Side-chain substitutions in a nanobody designed against a DUF1330 protein

The target was a DUF1330 domain-containing protein from Campylobacterales. Its binding site was a mostly helical surface, with contributions from strand and loop, on which nonpolar side chains lay among charged ones.

Target sequence: MEKYTVVIEGTFNDNKMQSEEFAQYSKRSNANGEAHGGIVKNKFMIEGNLTQSNTPHFVILIEFPSKDAAKKAFSSEEYLSIIYLRDIIFKDVKILLPK

Starting nanobody sequence: EVQLVESGGGVVQPGGSLRLSCAASGSTFRDYLMAWYRQAPGKQRELVALITPKGKTTSADSVKGRFTISRVNAKDTVYLQMNSLRPEDTALYYCYMARIVDLRELRYWGQGTLVTVSS

Backbone model:
């Protein structure tokens, strides 16, 4: 089985990085990812951007045992139930599925 | 084509009750998370309650103990029972339906039904 990395990047809504909503989303999304074999390989807080394009606040790399496992993690009933938290905490978020 | 039609909104005195209904069409309803959101004038839209395909519920702290979400899959309908209504519950209430399938988040909103709690 070929391991598969998902790339997540985003920016927070004002004052949401320290919010209870973010704490709950982090806890539940991490548990959901782990239940599907996901492992956070890297987490980057972004200091700056050398170009004049949009800059995310963070980038997270999550490795899954397969692409199917990643797709299941992000389509699970548990993940669906926390998307409302994701909408509260992030101004922009991308969950990117590499080729 | 997916459609969500809300009903049951109206004017009620504080302490009163209302039951909102949302009928869905054009989908495999049982596979969707269903929810109610509300938006008061000048405020952001917020989750009131959600119910998963398997029936697990979550409610906002401000409505716990007073509002109950339920679903009847055979009728493609989700309900919100609203008890002990307060003036701060006055808002436009929206039905929401969501699912994730094959790399896509599917999200659908109703047009909303107005609930006014007059003091």

All structures, and all judgments of whether a change helped, harmed or maintained binding, came from computation rather than measurement. Residues are numbered sequentially along each chain, not by an antibody scheme.

In the starting model, the nanobody's L33, L47 and L50 covered target L80, S81 and Y84. Its second complementarity-determining region (CDR2) met the acidic target residues E77 and E78, while CDR3 paired D102, E105 and R107 with target K71, R86 and D87, respectively. Each step modified the best design so far, the incumbent, and was compared with it.

Step 1 combined P53→Q in CDR2 with I100→V in CDR3. The proline had rested against target E77, and the isoleucine against target S75 and L80. The predicted effect was positive, and the variant became the incumbent. Q53 still lay against E77, while the shorter V100 kept S75 but let go of L80. These contacts did not explain the gain, and neither substitution could be credited separately.

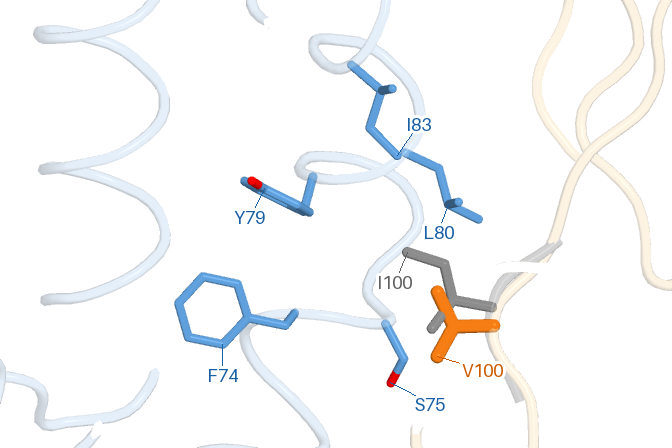
I100→V is shown with the old side chain in gray, the new one in orange, and target F74, S75, Y79, L80 and I83 in blue. Throughout, dashed lines are the polar contacts of just the one model drawn; some don't hold up in repeat predictions, and the text doesn't count them.

Step 2 introduced L50→G in CDR2 and V100→G in CDR3. The leucine had covered target S81 and Y84, and the valine had touched target S75. The variant ranked far lower and was discarded. It could not be placed reliably on the target, so no new contacts could be assigned. Glycine removes nonpolar surface and loosens the backbone, and either effect, at either position, may have been responsible.

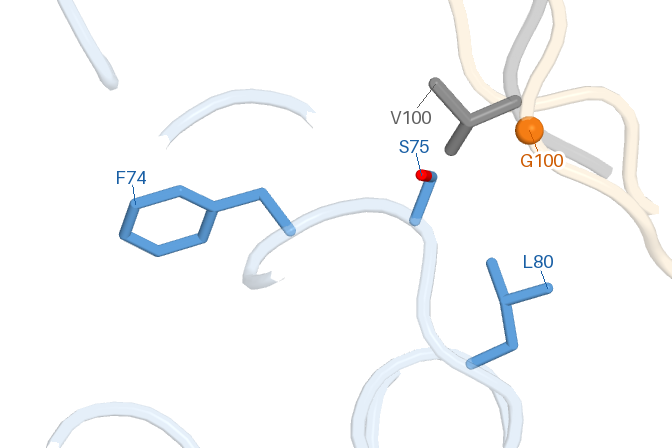
V100→G is shown beside target F74, S75 and L80.

Step 3 made K54→R in CDR2, where the lysine lay against target E77 and formed a backbone hydrogen bond with it. Predicted binding was essentially unchanged, and the incumbent stayed. Arginine preserved these interactions and added a salt bridge to E77. Since lysine already supplied a positive charge nearby, the new pairing probably offered little extra.

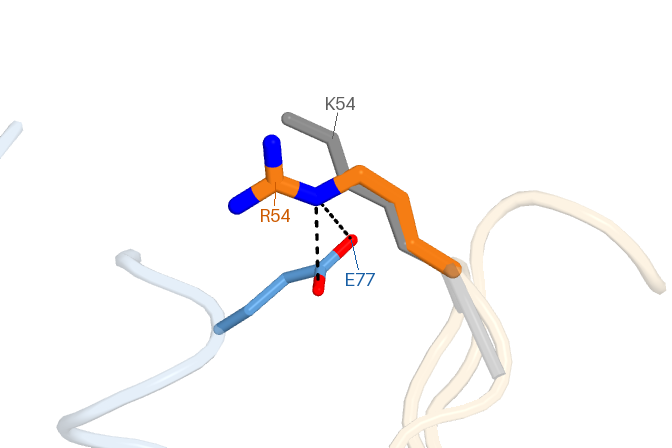
K54→R is shown with target E77.

In step 4, T58→L replaced a CDR2 threonine that only grazed target Y84. The calculation showed no clear preference, so threonine was retained. Leucine settled against Y84, and binder K56 was no longer close to the similarly charged target R28. Both changes looked helpful chemically, but apparently mattered little in this part of the interface.

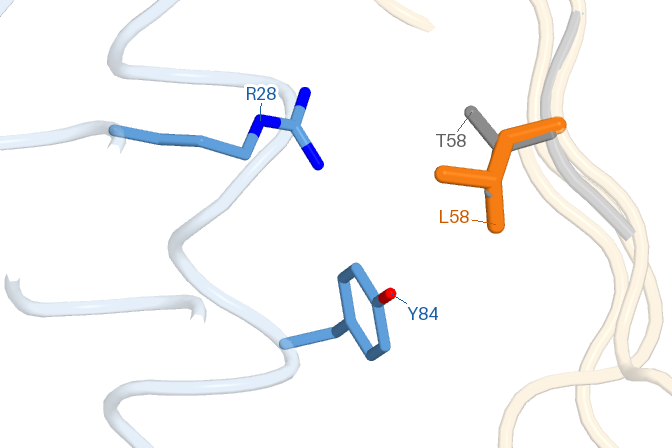
T58→L is shown with target R28 and Y84.

Step 5 brought together Q53→H and K54→R in CDR2 and E105→D in CDR3. Both CDR2 residues had contacted target E77, while E105 had formed a salt bridge with target R86. The combination was strongly disfavored by the calculation and was dropped. H53 and R54 still touched E77, although the backbone hydrogen bond from position 54 disappeared. D105 kept the salt bridge, and binder V100 reached target L80. As K54→R alone had been neutral, suspicion fell on the histidine, the shorter reach of aspartate, or the combination.

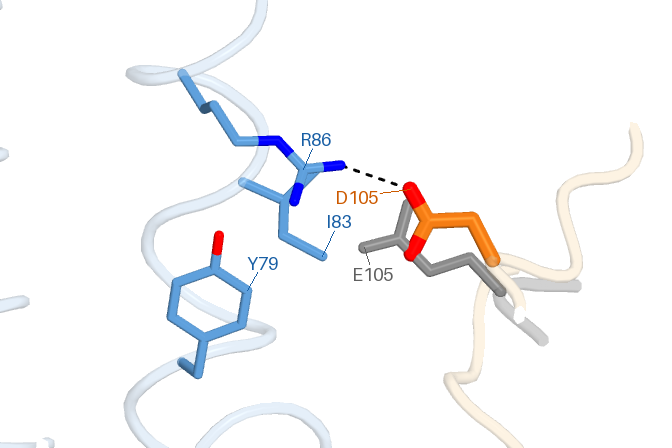
E105→D is shown near target Y79, I83 and R86.

Step 6 made A98→L at a CDR3 position where alanine had scarcely reached target L80. The modelled interface improved, and the substitution was carried forward. Leucine fitted against target L80 and I83, while binder Q53 gained a backbone hydrogen bond to target E77. The larger aliphatic side chain probably buried a nonpolar helical patch that a methyl group could not cover.

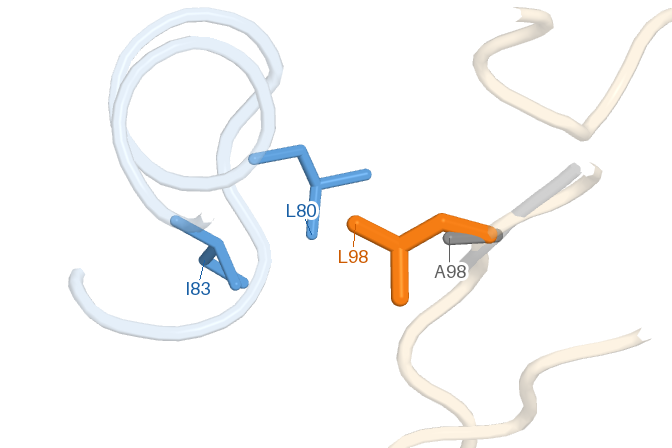
A98→L is shown with target L80 and I83.

Step 7 tested R30→S in CDR1, where the arginine had no persistent contact with the target. The predicted effect was neutral, and the substitution was not kept. Serine made no lasting contact either, suggesting that this position was too remote for its charge or size to matter much.

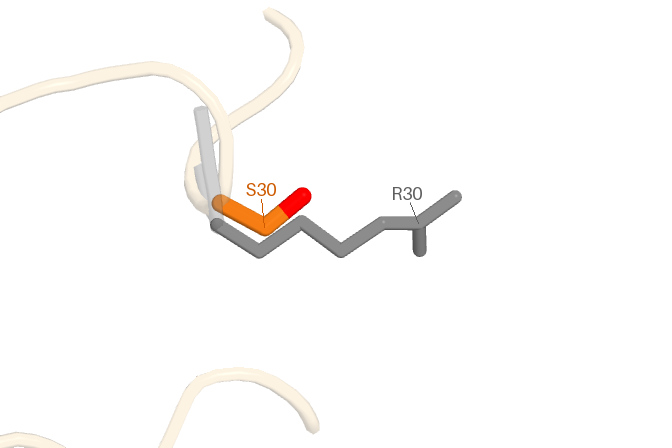
R30→S is shown with no target residue near enough to be drawn.

Step 8 made D102→G in CDR3. Although this aspartate had paired with target K71 at the start, it had no stable partner in the incumbent. The variant ranked about level, leaving the incumbent in place. Glycine brushed K71, and binder Q53 lost its backbone hydrogen bond to target E77. Neither that bond nor the acidic side chain appeared essential.

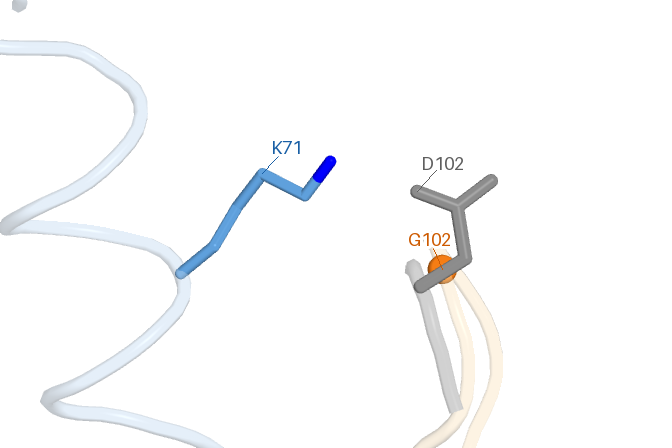
D102→G is shown beside target K71.

Step 9 joined K54→R in CDR2 with R99→G and L103→F in CDR3. K54 had contacted target E77, R99 had skimmed target L80, and L103 had rested on target K71 and L97. Together the substitutions were predicted to improve binding, and all three entered the incumbent. R54 added a salt bridge to E77, G99 remained marginal to L80, and binder Q53 lost its backbone hydrogen bond. F103 kept the leucine's contacts while extending to target F74 and I95. Fuller coverage of this nonpolar patch by an aromatic ring was a plausible explanation, but the step did not isolate it.

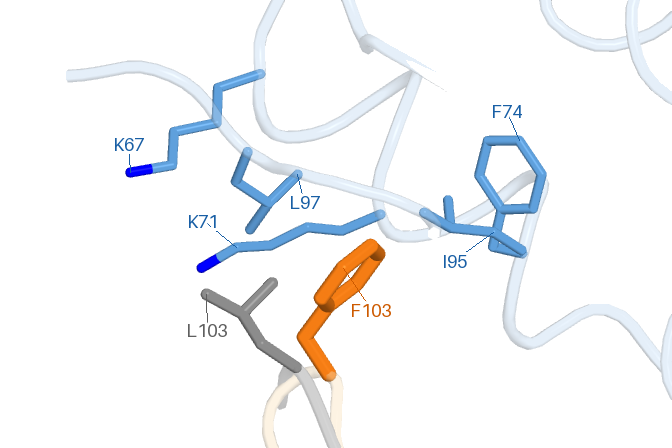
L103→F is shown among target K67, K71, F74, I95 and L97.

In step 10, E105→I replaced the CDR3 glutamate that paired with target R86. The modelled interface deteriorated sharply, and glutamate was retained. Isoleucine lay against target L80 instead, and binder F103 lost contact with target F74 and L97. The salt bridge probably both attracted the target and held CDR3 in position, roles that a nonpolar contact could not take over.

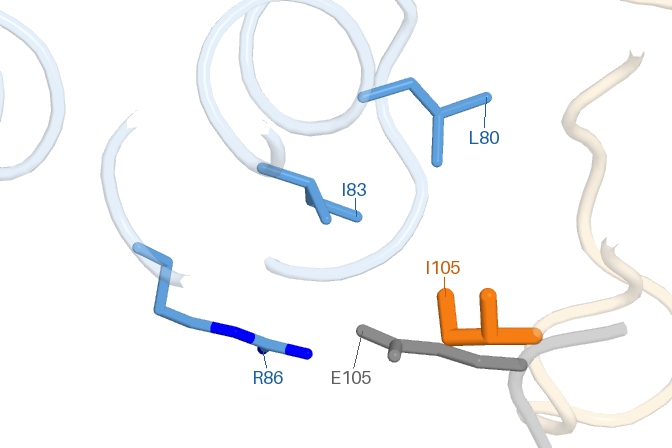
E105→I is shown with target L80, I83 and R86.

Step 11 paired L98→T with R107→A, both in CDR3. The leucine had covered target L80 and I83, while the arginine had formed a salt bridge with target D87 despite lying near the positive target R86. The predicted effect was strongly negative, and the pair was rejected. T98 only grazed L80, and A107 had no stable partner. Binder V100, which touched L80 in this incumbent, lost that contact, and binder F103 withdrew from target F74 and L97. Removing nonpolar bulk and a charge pair together seemed to unsettle the loop, though their shares could not be separated.

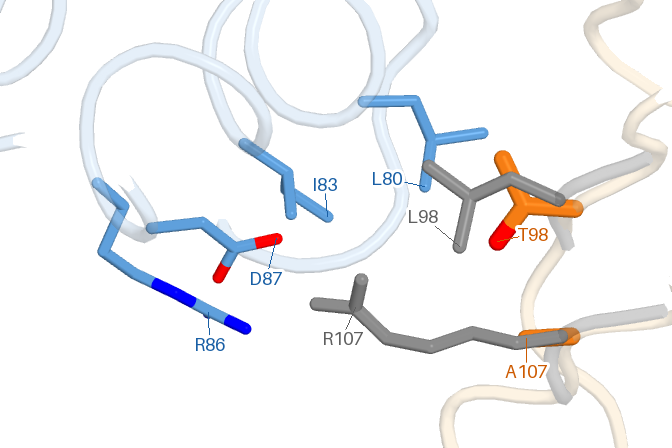
L98→T and R107→A are shown with target L80, I83, R86 and D87.

Step 12 made R54→Q, replacing the CDR2 arginine that formed a salt bridge with target E77. The ranking hardly moved, and arginine stayed. Glutamine gave up the charge pair but kept the close contact and backbone hydrogen bond with E77, which suggested that a positive charge was dispensable here.

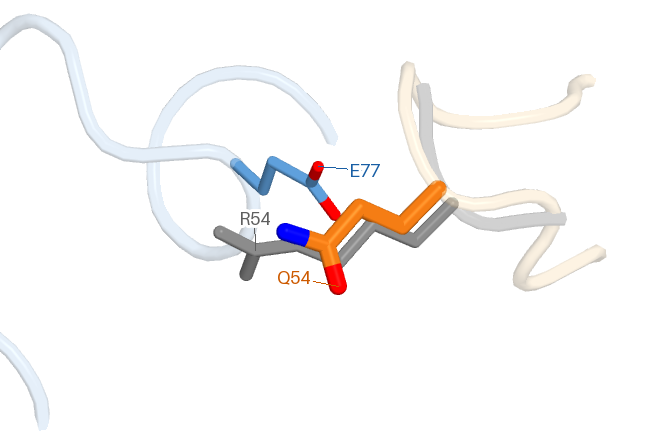
R54→Q is shown beside target E77.

Step 13 combined Q53→N in CDR2 with L98→S in CDR3. By then Q53 made only glancing contact with target E77 and L80, whereas L98 sat against target L80 and I83. This variant ranked lower and was set aside. N53 skimmed E77, and S98 had no lasting contact. Binder R54 also lost its hydrogen bond and salt bridge to E77, and binder V100 left L80. A small polar serine probably left the nonpolar patch uncovered, although the asparagine may also have disturbed CDR2.

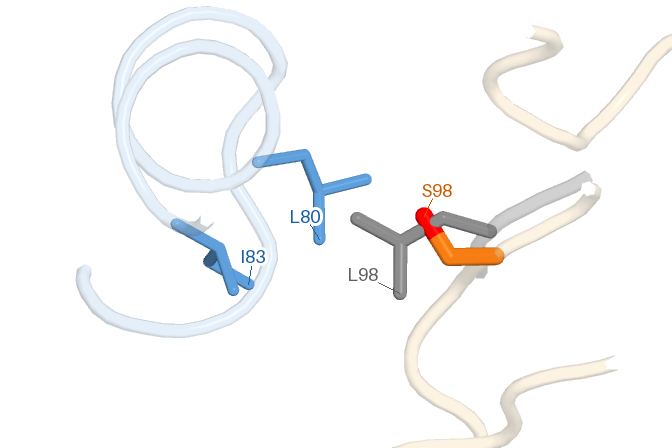
L98→S is shown with target L80 and I83.

Step 14 introduced T58→E in CDR2 with D102→G and F103→L in CDR3. T58 had lightly touched target Y84, D102 had lacked a stable partner, and F103 had contacted target K71, F74, I95 and L97. The modelled interface was about as good as before, and the incumbent stood. E58 formed a salt bridge with target R28 but approached the negative target E78, and G102 remained unengaged. L103 kept only K71 and L97, while binder V100 lost target L80. Either the ring's additional contacts were worth less than they appeared, or the other substitutions compensated for their loss.

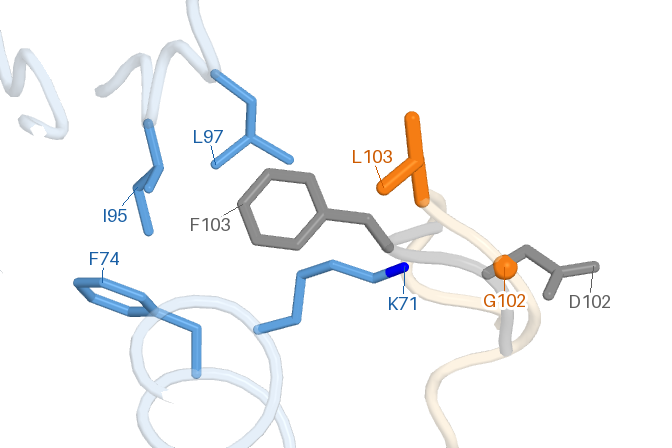
F103→L and D102→G are shown with target K71, F74, I95 and L97.

Step 15 comprised Q53→P in CDR2 and L98→V and F103→D in CDR3. The glutamine had brushed target E77 and L80, the leucine had covered target L80 and I83, and the ring had lain among target K71, F74, I95 and L97. The set was predicted to impair binding and was not adopted. P53 rested on E77, but V98 scarcely reached L80 and I83. D103 retained only K71, with which it formed a salt bridge. Elsewhere, binder E105 gained contact with I83 and binder V100 lost L80. The new charge pair apparently could not repay the loss of nonpolar contact.

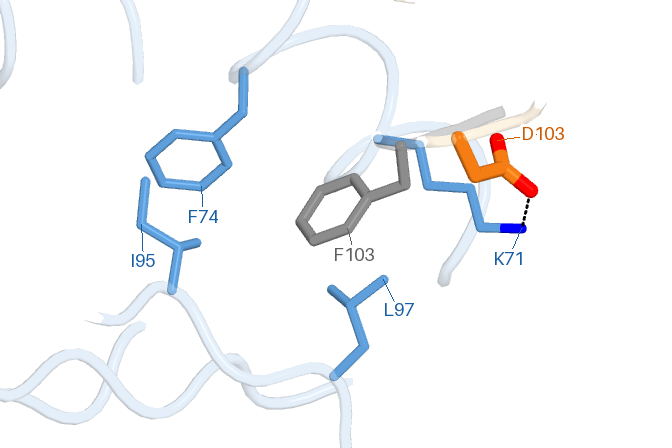
F103→D is shown among target K71, F74, I95 and L97.

Step 16 made Q53→V and G55→Y in CDR2 alongside L98→V in CDR3. Q53 had been marginal to target E77 and L80, G55 had made no regular contact, and L98 had engaged target L80 and I83. The calculation disfavored the variant, so the incumbent remained. V53 only brushed E77, Y55 found no partner, and V98 made slight contact with L80 and I83. Binder V100 lost L80, and binder K56 was no longer near target R28. Shortening residue 98 was a likely cause, though the CDR2 substitutions could not be excluded.

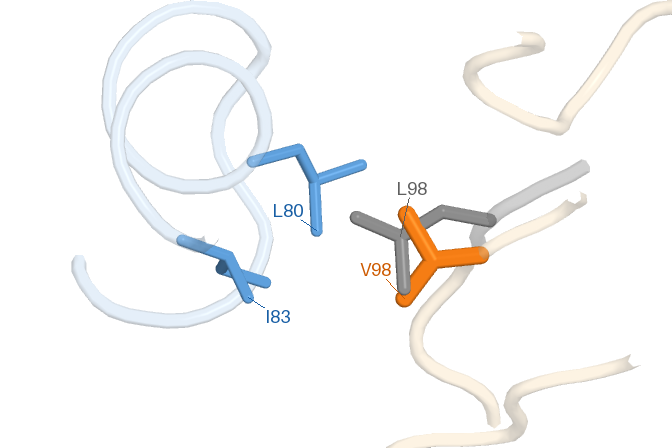
L98→V is shown beside target L80 and I83.

Step 17 combined Q53→P in CDR2 with L98→V and V100→T in CDR3. On the target, Q53 had grazed E77 and L80, L98 had covered L80 and I83, and V100 had touched S75 and L80. The predicted effect was negative, and none was kept. P53 lay against E77, V98 only skimmed the leucine's former partners, and T100 held S75 alone. Binder R54 lost its salt bridge to E77. Thinner coverage around L80 again offered a reasonable explanation, without singling out one substitution.

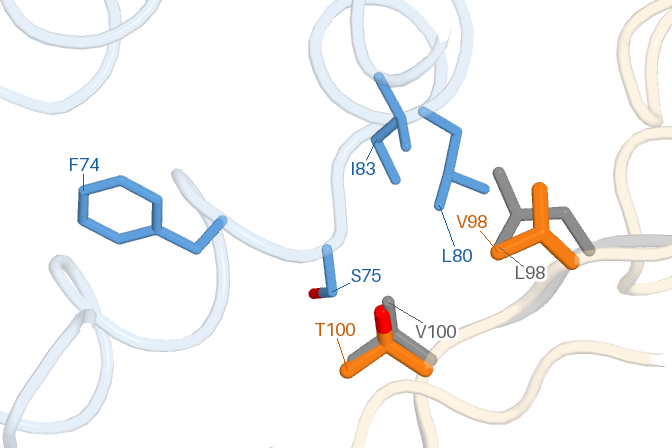
V100→T and L98→V are shown with target F74, S75, L80 and I83.

Step 18 made R54→K in CDR2, where arginine engaged target E77 through close contact, a backbone hydrogen bond and a salt bridge. Predicted binding stayed much the same, and the incumbent was retained. Lysine lost only the salt bridge. This agreed with the other single substitutions at this position and implied that the gain in step 9 had come mainly from one or both CDR3 substitutions.

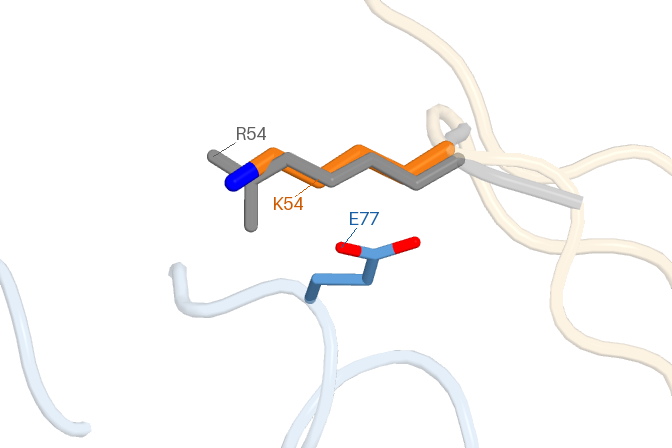
R54→K is shown with target E77.

The best design overall was the incumbent established in step 9, which carried P53→Q, K54→R, A98→L, R99→G, I100→V and L103→F. It ranked far higher than the starting nanobody, and its interface was predicted with confidence.

Final nanobody sequence: EVQLVESGGGVVQPGGSLRLSCAASGSTFRDYLMAWYRQAPGKQRELVALITQRGKTTSADSVKGRFTISRVNAKDTVYLQMNSLRPEDTALYYCYMLGVVDFRELRYWGQGTLVTVSS

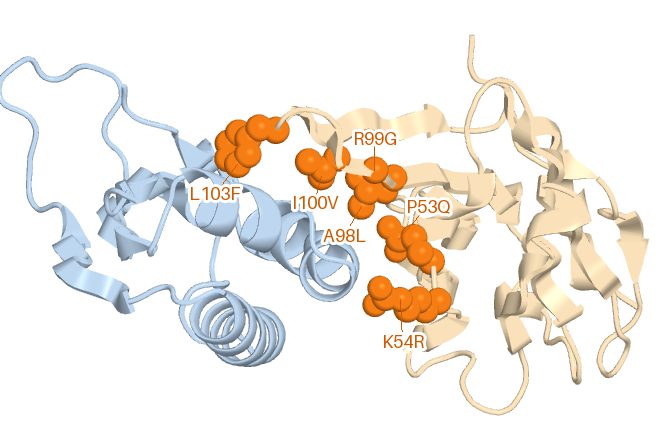
The whole final complex is shown with the target in pale blue, the binder in pale orange, and side chains that differ from the start as orange spheres.

Taken together, the predictions favored a binder that covered the target's nonpolar helical surface and met the charges beside it. The clearest preference was for leucine at binder position 98, against target L80 and I83. Alanine ranked lower there, as did every combination containing valine, threonine or serine. Aliphatic side chains at binder positions 33, 47, 50 and 100 extended the coverage over target S75, L80, S81 and Y84, although positions 33 and 47 were never varied. At binder position 103, a large nonpolar residue suited the patch around target F74 and L97, with phenylalanine reaching farther than leucine but not shown to be better on its own.

Among polar contacts, the predictions favored glutamate at binder position 105 opposite target R86 and, less certainly, arginine at 107 opposite target D87. Binder position 54 accepted lysine, arginine or glutamine with its backbone hydrogen bond to target E77 intact, and positions 30, 58 and 102 tolerated the substitutions tried. The changes to avoid, by these calculations, were paired glycines at binder positions 50 and 100, a nonpolar replacement for E105, and combinations that shortened L98, even when they offered a new salt bridge elsewhere.